The target is a CopG family ribbon-helix-helix protein from a Euryarchaeota archaeon.

Target sequence: MQQGRMSGKGSVTRSVRIEKDADERLRNLASQGDTSVNTLVNRALRKFVEWDAYGEKFGFITLPSVILVKLMECLTDEEAKQLGAWAGKNLVKEYITFWFKELTVETLLEGFPKLFAKYGRAFAYEELVEDDRRVIILKHSGGSRWSTFYEEALRTAFRDHLQREIRIDKSENQVVVRLRLYGERIK

Starting minibinder sequence: SELEEKKEQLEEDEEDFREQERDVDRVIQKILEIKEELKELGGSDSPRARRLRRELERLEKQKERMEGEGGEMQEDVFAQRREIKRMEKRLAAQ

Structure prediction before any mutation:
Amino acid sequence: MQQGRMSGKGSVTRSVRIEKDADERLRNLASQGDTSVNTLVNRALRKFVEWDAYGEKFGFITLPSVILVKLMECLTDEEAKQLGAWAGKNLVKEYITFWFKELTVETLLEGFPKLFAKYGRAFAYEELVEDDRRVIILKHSGGSRWSTFYEEALRTAFRDHLQREIRIDKSENQVVVRLRLYGERIK
Amino acid sequence: SELEEKKEQLEEDEEDFREQERDVDRVIQKILEIKEELKELGGSDSPRARRLRRELERLEKQKERMEGEGGEMQEDVFAQRREIKRMEKRLAAQ
């Protein structure tokens, strides 16, 4: 039934039956977080439709972030770079096309890094404009090998799938991507 | 006002530029798909392979033309941004 939906302003009321134990837990969580059950439910539903439904298809799993940090520390910088190149070449097109139906600069950046920041907790995402450049800052706690991985995954994805060059500066816990405001010239 | 008019024009031109860039990306995807299909055909000289090679040549020329147009649109957007900045600086100084 689509007649009551209003984009941008609207909400709908839908009645659902919630298990008593789940409702009690939601109330406790809302109280502890100084928020409402409605807010928690809407946040959970948005995550499901934007992330969890796709993550199941892609085989995403949940691990403590400290385990992932330690696993990446087992790699040399060159091995982390090679893993990043592999991911950028082999995973990005399939994931982005399934998520968004097409692969463009905009959908690539929406899927990675934006969704991975919002729901994957991989890093904090910030974006600003400096002069004629779009500047994207990914802040994480994974260490330098993760920065190398992200750098090469992004560089490879842009080169292999979009035929574009991007400028990246990285440090131990930060990756900074610089693009011309509306795209790089293609040679 | 003149400033507001310039800002509205910039917004329109920026959206036109964004659409141009999305279209370039779509052409790139078509090009890459054709290249993969030709690779799977293993260098054959079938009628389908010949048609794909002609379409690839057409798309590569289209991409180059579109990239040139995009470059011009980008420079126009940057020029408008500079003009608006100059207008805003003058107004702030009054």
């Amino acid at each position: 039934m689509q007649q009551g939906r209003m984009s941008g302003k609207g909400s709908v009321t839908r009645s659902v039956r919630i298990e008593k134990d789940a409702d009690e837990r939601l109330r406790n969580l809302a109280s502890q977080g100084d928020t409402s059950v409605n807010t928690l439910v809407n946040r959970a539903l948005r995550k499901f439709v934007e992330w969890d439904a796709y993550g199941e298809k892609f085989g995403f799993i949940t691990l403590p972030s400290v385990i992932l940090v330690k696993l990446m520390e087992c790699l040399t910088d060159e091995e982390a770079k090679q893993l990043g190149a592999w991911a950028g070449k082999n995973l990005v097109k399939e994931y982005i096309t399934f998520w968004f139906k097409e692969l463009t600069v905009e959908t690539l950046l929406e899927g990675f890094p934006k969704l991975f920041a919002k729901y994957g907790r991989a890093f904090a995402y910030e974006e600003l404009v400096e002069d004629d450049r779009r500047v994207i800052i990914l802040k994480h706690s994974g260490g330098s090998r993760w920065s190398t991985f992200y750098e090469e995954a992004l560089r490879t994805a842009f080169r292999d799938h979009l035929q574009r060059e991007i400028r990246i500066d990285k440090s131990e816990n930060q990756v900074v991507v610089r693009l011309r405001l509306y795209g790089e010239r293609i040679k | 006002s003149e400033l507001e008019e310039k800002k509205e024009q910039l917004e329109e031109d920026e959206e036109d530029f964004r659409e141009q860039e999305r279209d370039v990306d779509r052409v790139i995807q078509k090009i890459l798909e054709i290249k993969e299909e030709l690779k799977e055909l293993g260098g054959s000289d079938s009628p389908r392979a010949r048609r794909l090679r002609r379409e690839l040549e057409r798309l590569e020329k289209q991409k180059e033309r579109m990239e040139g147009e995009g470059g011009e649109m980008q420079e126009d957007v940057f020029a408008q941004r500079r003009e608006i900045k100059r207008m805003e600086k003058r107004l702030a100084a009054q």

All structures here are predicted, and every binding outcome is computed from their interfaces rather than measured.

## Step 1: E67M

E67M replaces a glutamate in binder helix 2 that has no consistent contact with the target. Predicted affinity is essentially unchanged, and the starting design remains the reference. The methionine rests against target Arg185, a contact that apparently adds little.

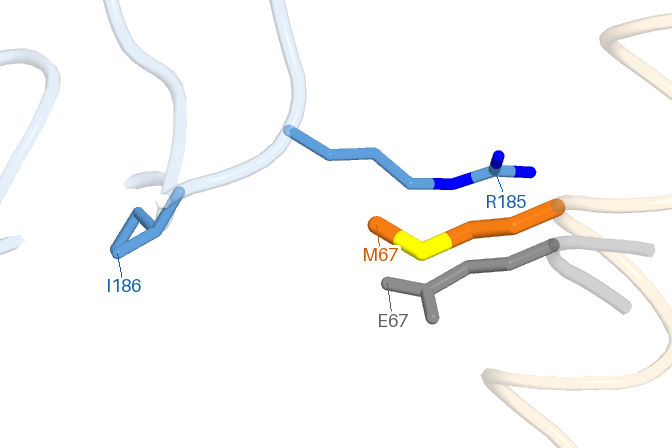
E67M beside target Arg185 and Ile186, with the old side chain in gray, the new one in orange and target residues in blue. In every panel, a dashed line is a polar contact in that particular model; the text goes by what most predictions agree on, which may be fewer bonds.

## Step 2: F17R

In helix 1, F17R removes a ring that lies against target Tyr182. The variant is predicted to bind more weakly and is set aside. The arginine instead contacts target Leu181 and hydrogen-bonds to its backbone, while binder Asp25 loses its salt bridge to target Arg164 and binder Phe78 leaves Leu181. The new bond probably cannot repay the loss of aromatic packing and these other contacts.

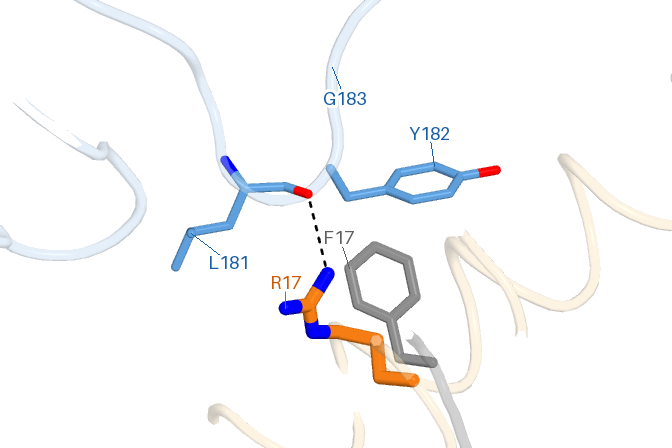
F17R with target Leu181, Tyr182 and Gly183.

## Step 3: I28V/E67K

I28V/E67K shortens a helix 1 isoleucine that touches target Leu162 and Gln163, and reverses the charge of the unengaged binder Glu67. The pair is predicted to be harmless but brings no gain, so the reference stands. Valine keeps the same partners, and lysine reaches target Tyr182. A smaller branched hydrophobic residue seems sufficient at position 28.

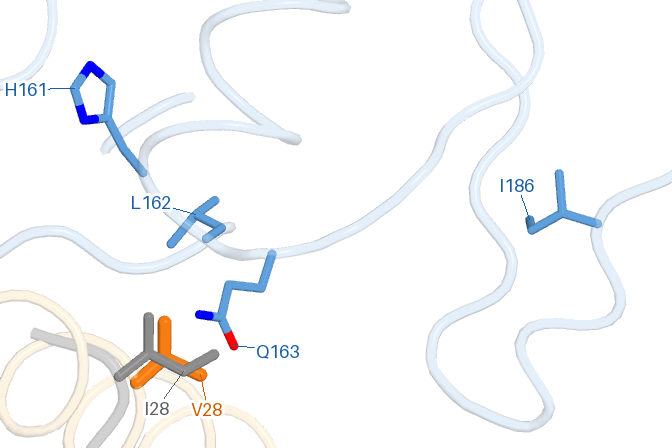
I28V with target His161, Leu162 and Gln163.

## Step 4: R22L/R81G

R22L/R81G replaces two binder arginines: Arg22 in helix 1, which lies against target Glu106 in a salt bridge, and Arg81 in helix 2, which touches target Leu181. Predicted affinity falls sharply, and neither substitution is kept. The complex is too uncertain for contacts to be read. Leucine cannot form the salt bridge and glycine tends to destabilize helices, so either or both may be responsible.

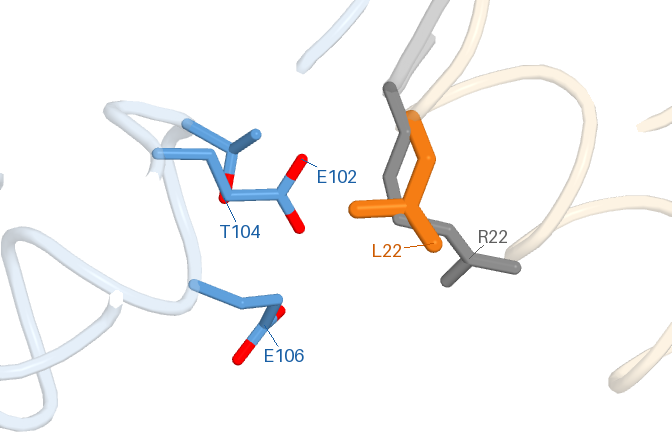
R22L with target Glu102, Thr104 and Glu106.

## Step 5: F17I/I28Y

F17I/I28Y alters the helix 1 contacts of Phe17 with target Tyr182 and of Ile28 with target Leu162 and Gln163. By the score the variant is far inferior, and it is dropped. It cannot be placed reliably on the target. Isoleucine may be a poor stand-in for the ring at 17, or tyrosine may crowd a site that accepts isoleucine and valine.

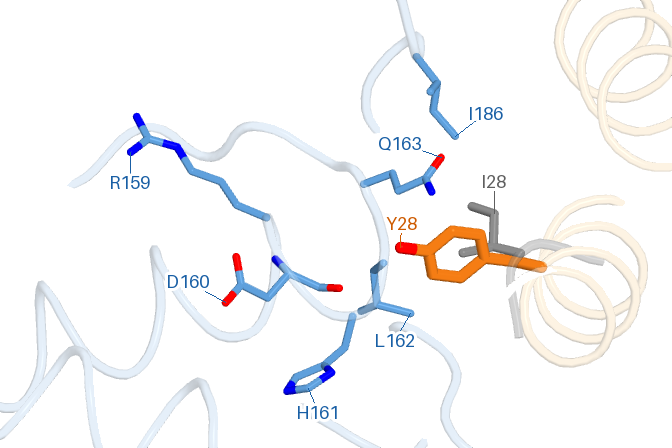
I28Y, overlaid on the reference pose, near target His161, Leu162 and Gln163.

## Step 6: Q74M

Q74M changes a helix 2 glutamine that only grazes target Arg180, Tyr182 and Gly183. The substitution is predicted to be very harmful and is not retained. No dependable binding arrangement emerges. The faint original contacts do not explain so large an effect, although this position may need a polar group.

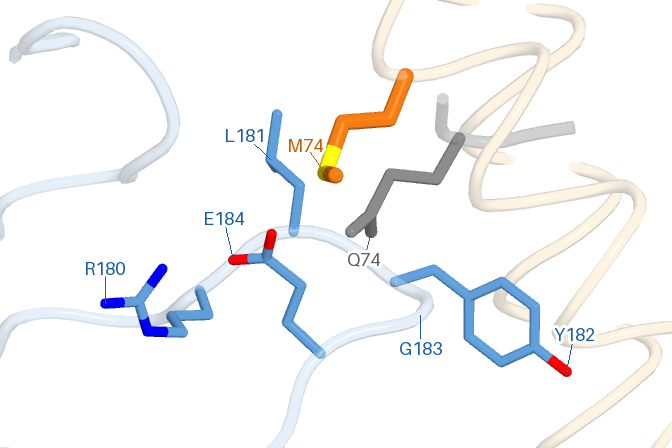
Q74M beside the target stretch from Arg180 to Glu184.

## Step 7: D25P

D25P replaces a helix 1 aspartate that touches target Thr104 and Leu162, hydrogen-bonds to the Val105 backbone and forms a salt bridge with Arg164. This variant is predicted to bind much more weakly, leaving the reference in place. Its position on the target is unresolved. Proline cannot make the carboxylate's polar contacts and may also distort the helix.

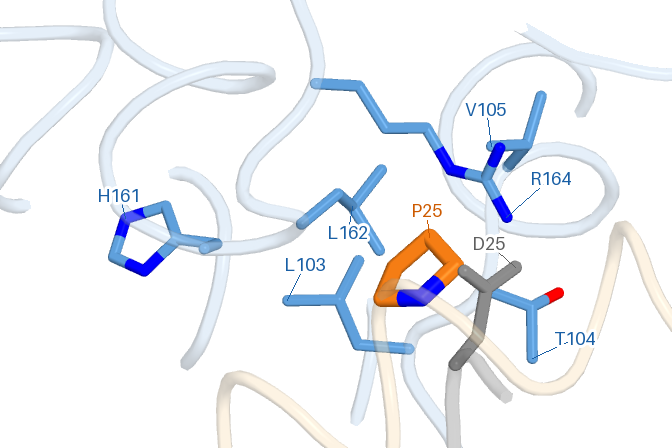
D25P, overlaid on the reference pose, with target Thr104, Val105, Leu162 and Arg164.

## Step 8: I28S/F78V

I28S/F78V shrinks a side chain on each binder helix: Ile28, next to target Leu162 and Gln163, and Phe78, next to target Asp132, Arg180 and Leu181. There is a large fall in predicted affinity, and the pair is discarded. Modelling yields no trustworthy complex. Loss of nonpolar surface is a plausible cause, but the two substitutions cannot be separated.

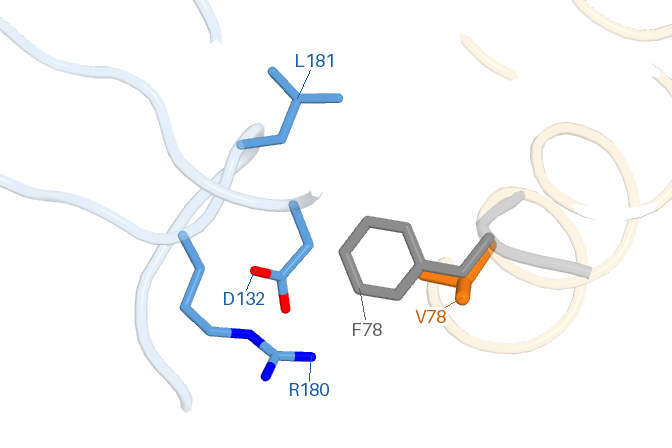
F78V, overlaid on the reference pose, with target Asp132, Arg180 and Leu181.

## Step 9: G70A/Q74E

G70A/Q74E changes positions one turn apart in helix 2. Binder Gly70 has no stable partner, and Gln74 lightly brushes target Arg180, Tyr182 and Gly183. Predicted affinity rises, and the variant becomes the reference.

The alanine now sits against target Tyr182. The glutamate contacts target Arg180 and Tyr182 and hydrogen-bonds to the backbone of Leu181, Tyr182 and Gly183. Binder Phe78 trades target Leu181 for Arg133, binder Glu21 loses its salt bridge to target Arg164, and binder Arg22 no longer packs against target Glu106. The carboxylate probably anchors the loop through its backbone amides, while alanine may add packing and steady the helix. Neither substitution is tested alone.

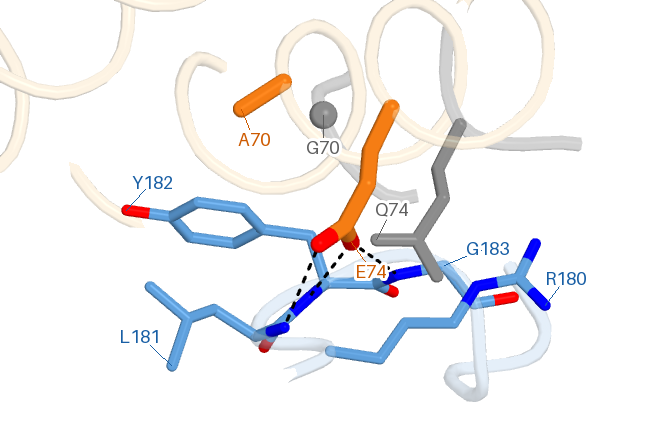
G70A/Q74E with target Arg180, Leu181, Tyr182 and Gly183.

## Step 10: R81Y

R81Y replaces a helix 2 arginine that, in the current reference, touches Val129 on a target strand. The substitution is predicted to be helpful and is carried forward. Tyrosine keeps the Val129 contact, and binder Glu74 gains a salt bridge to target Arg180. Binder Arg82 exchanges its salt bridge with target Asp132 for packing and a backbone hydrogen bond at target Asp131. An uncharged side chain may suit the nonpolar valine better and let its neighbors rearrange.

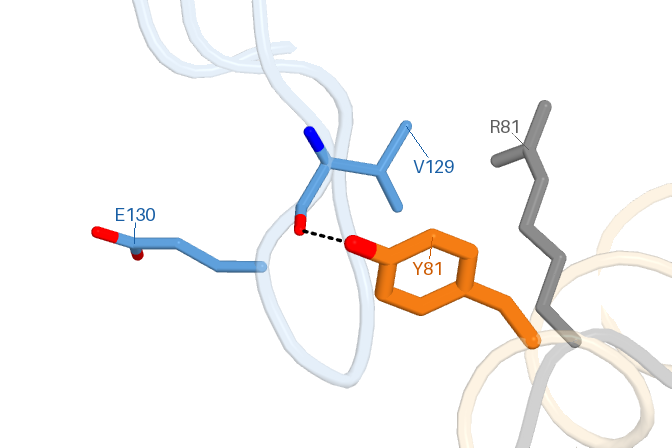
R81Y with target Val129 and Glu130.

## Step 11: Y81N

Y81N puts a small amide in place of the ring lying on target Val129. The two designs are comparable by the score, so Tyr81 stays. Asparagine also touches Val129, and binder Lys85 gains a hydrogen bond to that residue's backbone. Binder Glu67 loses a salt bridge to target Arg185, and binder Glu74 its bond to target Gly183. The gain in step 10 therefore seems not to require an aromatic ring.

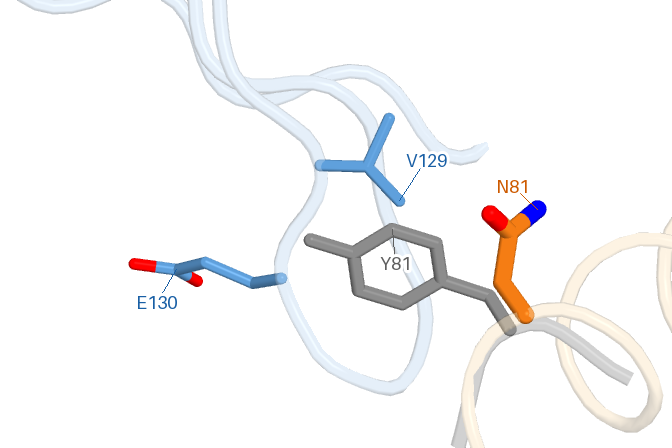
Y81N with target Val129 and Glu130.

## Step 12: K63E

K63E reverses the charge of a helix 2 lysine that hydrogen-bonds to target Gln163. Predicted affinity falls steeply, and the lysine is retained. The variant has no well-defined placement. Glutamate cannot donate a hydrogen bond as lysine does, and its negative charge may be unwelcome here.

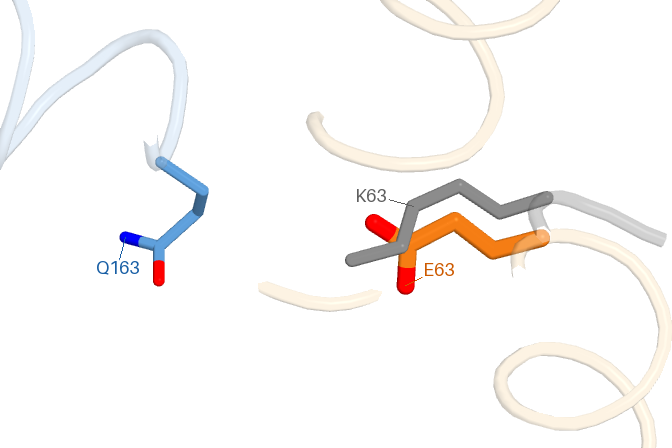
K63E with target Gln163.

## Step 13: A70F

A70F enlarges the helix 2 alanine that sits against target Tyr182. The result is inferior by the score and is not adopted. The binder shifts, and the new ring only skims target Tyr182, Gly183 and Glu184. Binder Glu14 picks up Tyr182 and binder Phe17 picks up Gly183, but binder Glu67 loses its contacts with target Tyr182 and Arg185, and Glu74 its bond to the target Leu181 backbone. Phenylalanine is probably too bulky for the space alanine fills.

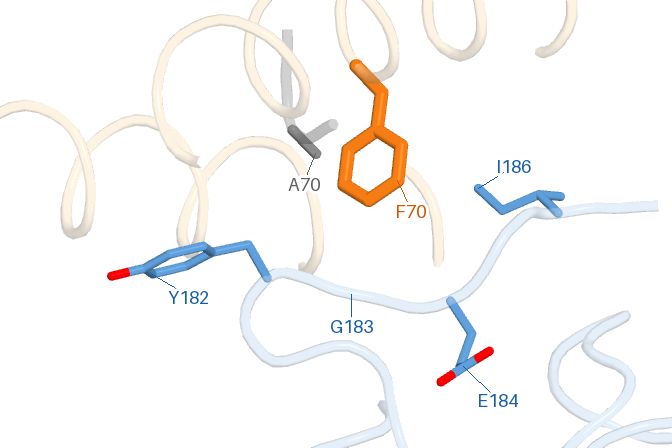
A70F with target Tyr182, Gly183 and Glu184.

## Step 14: E21S

E21S shortens a helix 1 glutamate that now rests against target Val105 and Leu181. The variant is predicted to bind more tightly and takes over as the reference. Serine touches and hydrogen-bonds to target Tyr182, which also gains contact with binder Val24 while losing its packing with binder Glu74. The salt bridge from binder Glu67 to target Arg185 and the hydrogen bond from binder Arg82 to target Asp131 disappear. Serine may make room for Tyr182 while removing a charge from nonpolar surroundings.

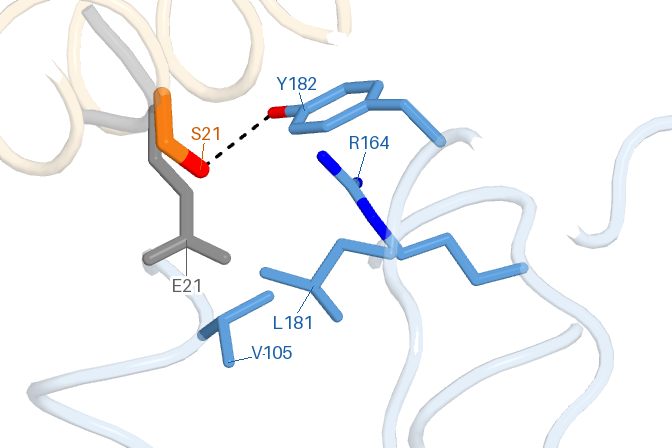
E21S with target Val105, Arg164, Leu181 and Tyr182.

## Step 15: R26F/K63Y

R26F/K63Y puts rings in place of binder Arg26 in helix 1, salt-bridged to target Glu102, and binder Lys63, hydrogen-bonded to target Gln163. Together they are predicted to be very harmful, and the reference is unchanged. The binder moves, and neither ring finds a lasting contact. Loss of the polar interactions is a likely cause, in line with step 12, but the share due to position 26 is unknown.

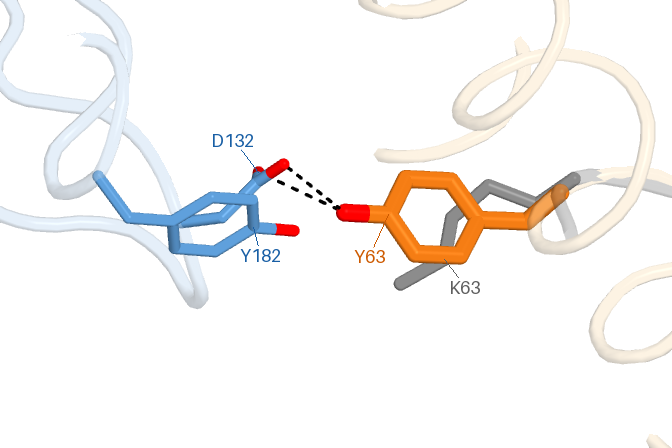
K63Y, with the reference binder overlaid on the new pose and target Asp132 and Tyr182 drawn.

## Step 16: K85R

K85R preserves the charge of a helix 2 lysine with no persistent target contact. Predicted affinity holds about level, and the substitution is not taken up. Arginine hydrogen-bonds to the target Val129 backbone and forms a salt bridge with target Asp131, which binder Arg82 also engages again. These contacts may be too exposed to water to contribute much.

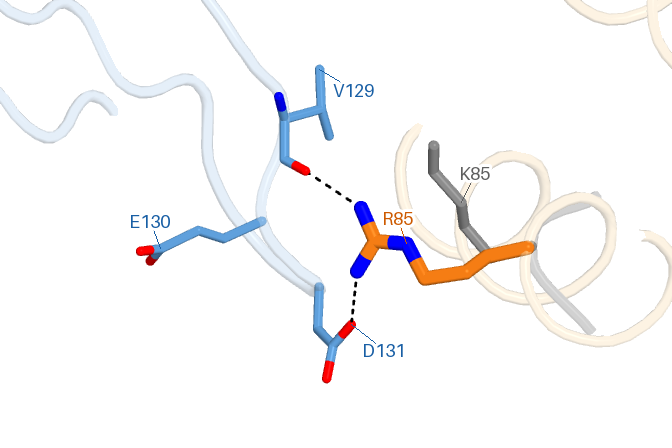
K85R with target Val129, Glu130 and Asp131.

## Final design and target preferences

The best design carries E21S/G70A/Q74E/R81Y. It is far superior to the starting design by the score, and its interface is predicted with confidence.

Final sequence: SELEEKKEQLEEDEEDFREQSRDVDRVIQKILEIKEELKELGGSDSPRARRLRRELERLEKQKERMEGEAGEMEEDVFAQYREIKRMEKRLAAQ

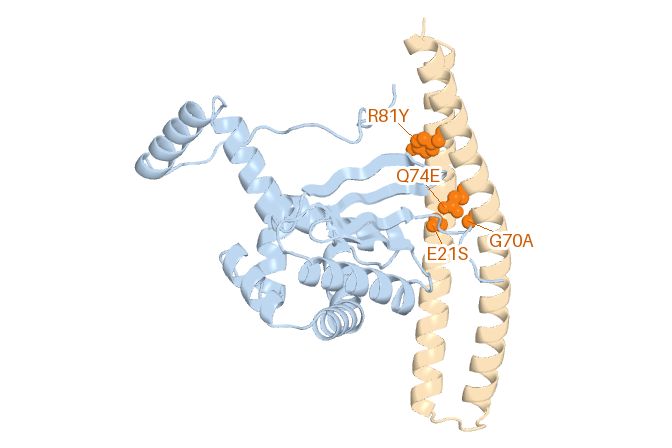
The final complex, with the target in pale blue, the binder in pale orange and the side chains that differ from the start as orange spheres.

The predictions favor a binder whose two helices enclose target Tyr182 and hold its loop. Binder Phe17, Val24 and Glu67 contact that tyrosine, along with a small polar serine at 21 and a compact alanine at 70. Glutamate at 74, favored together with that alanine, bonds to the loop backbone and pairs with target Arg180.

On helix 1, the models also favor keeping Asp25 for target Val105 and Arg164, and a branched hydrophobic residue at 28 for target Leu162. On helix 2, they favor Lys63 for target Gln163, and tyrosine or asparagine at 81 for target Val129. Binder Arg22, Arg26 and Phe78 are prudent to keep, though each is changed only as part of a pair.

The predictions disfavor arginine at 17, proline at 25, glutamate at 63, a bulky ring at 70 and methionine at 74. The substitutions tried at 67 and 85 add contacts without raising predicted affinity.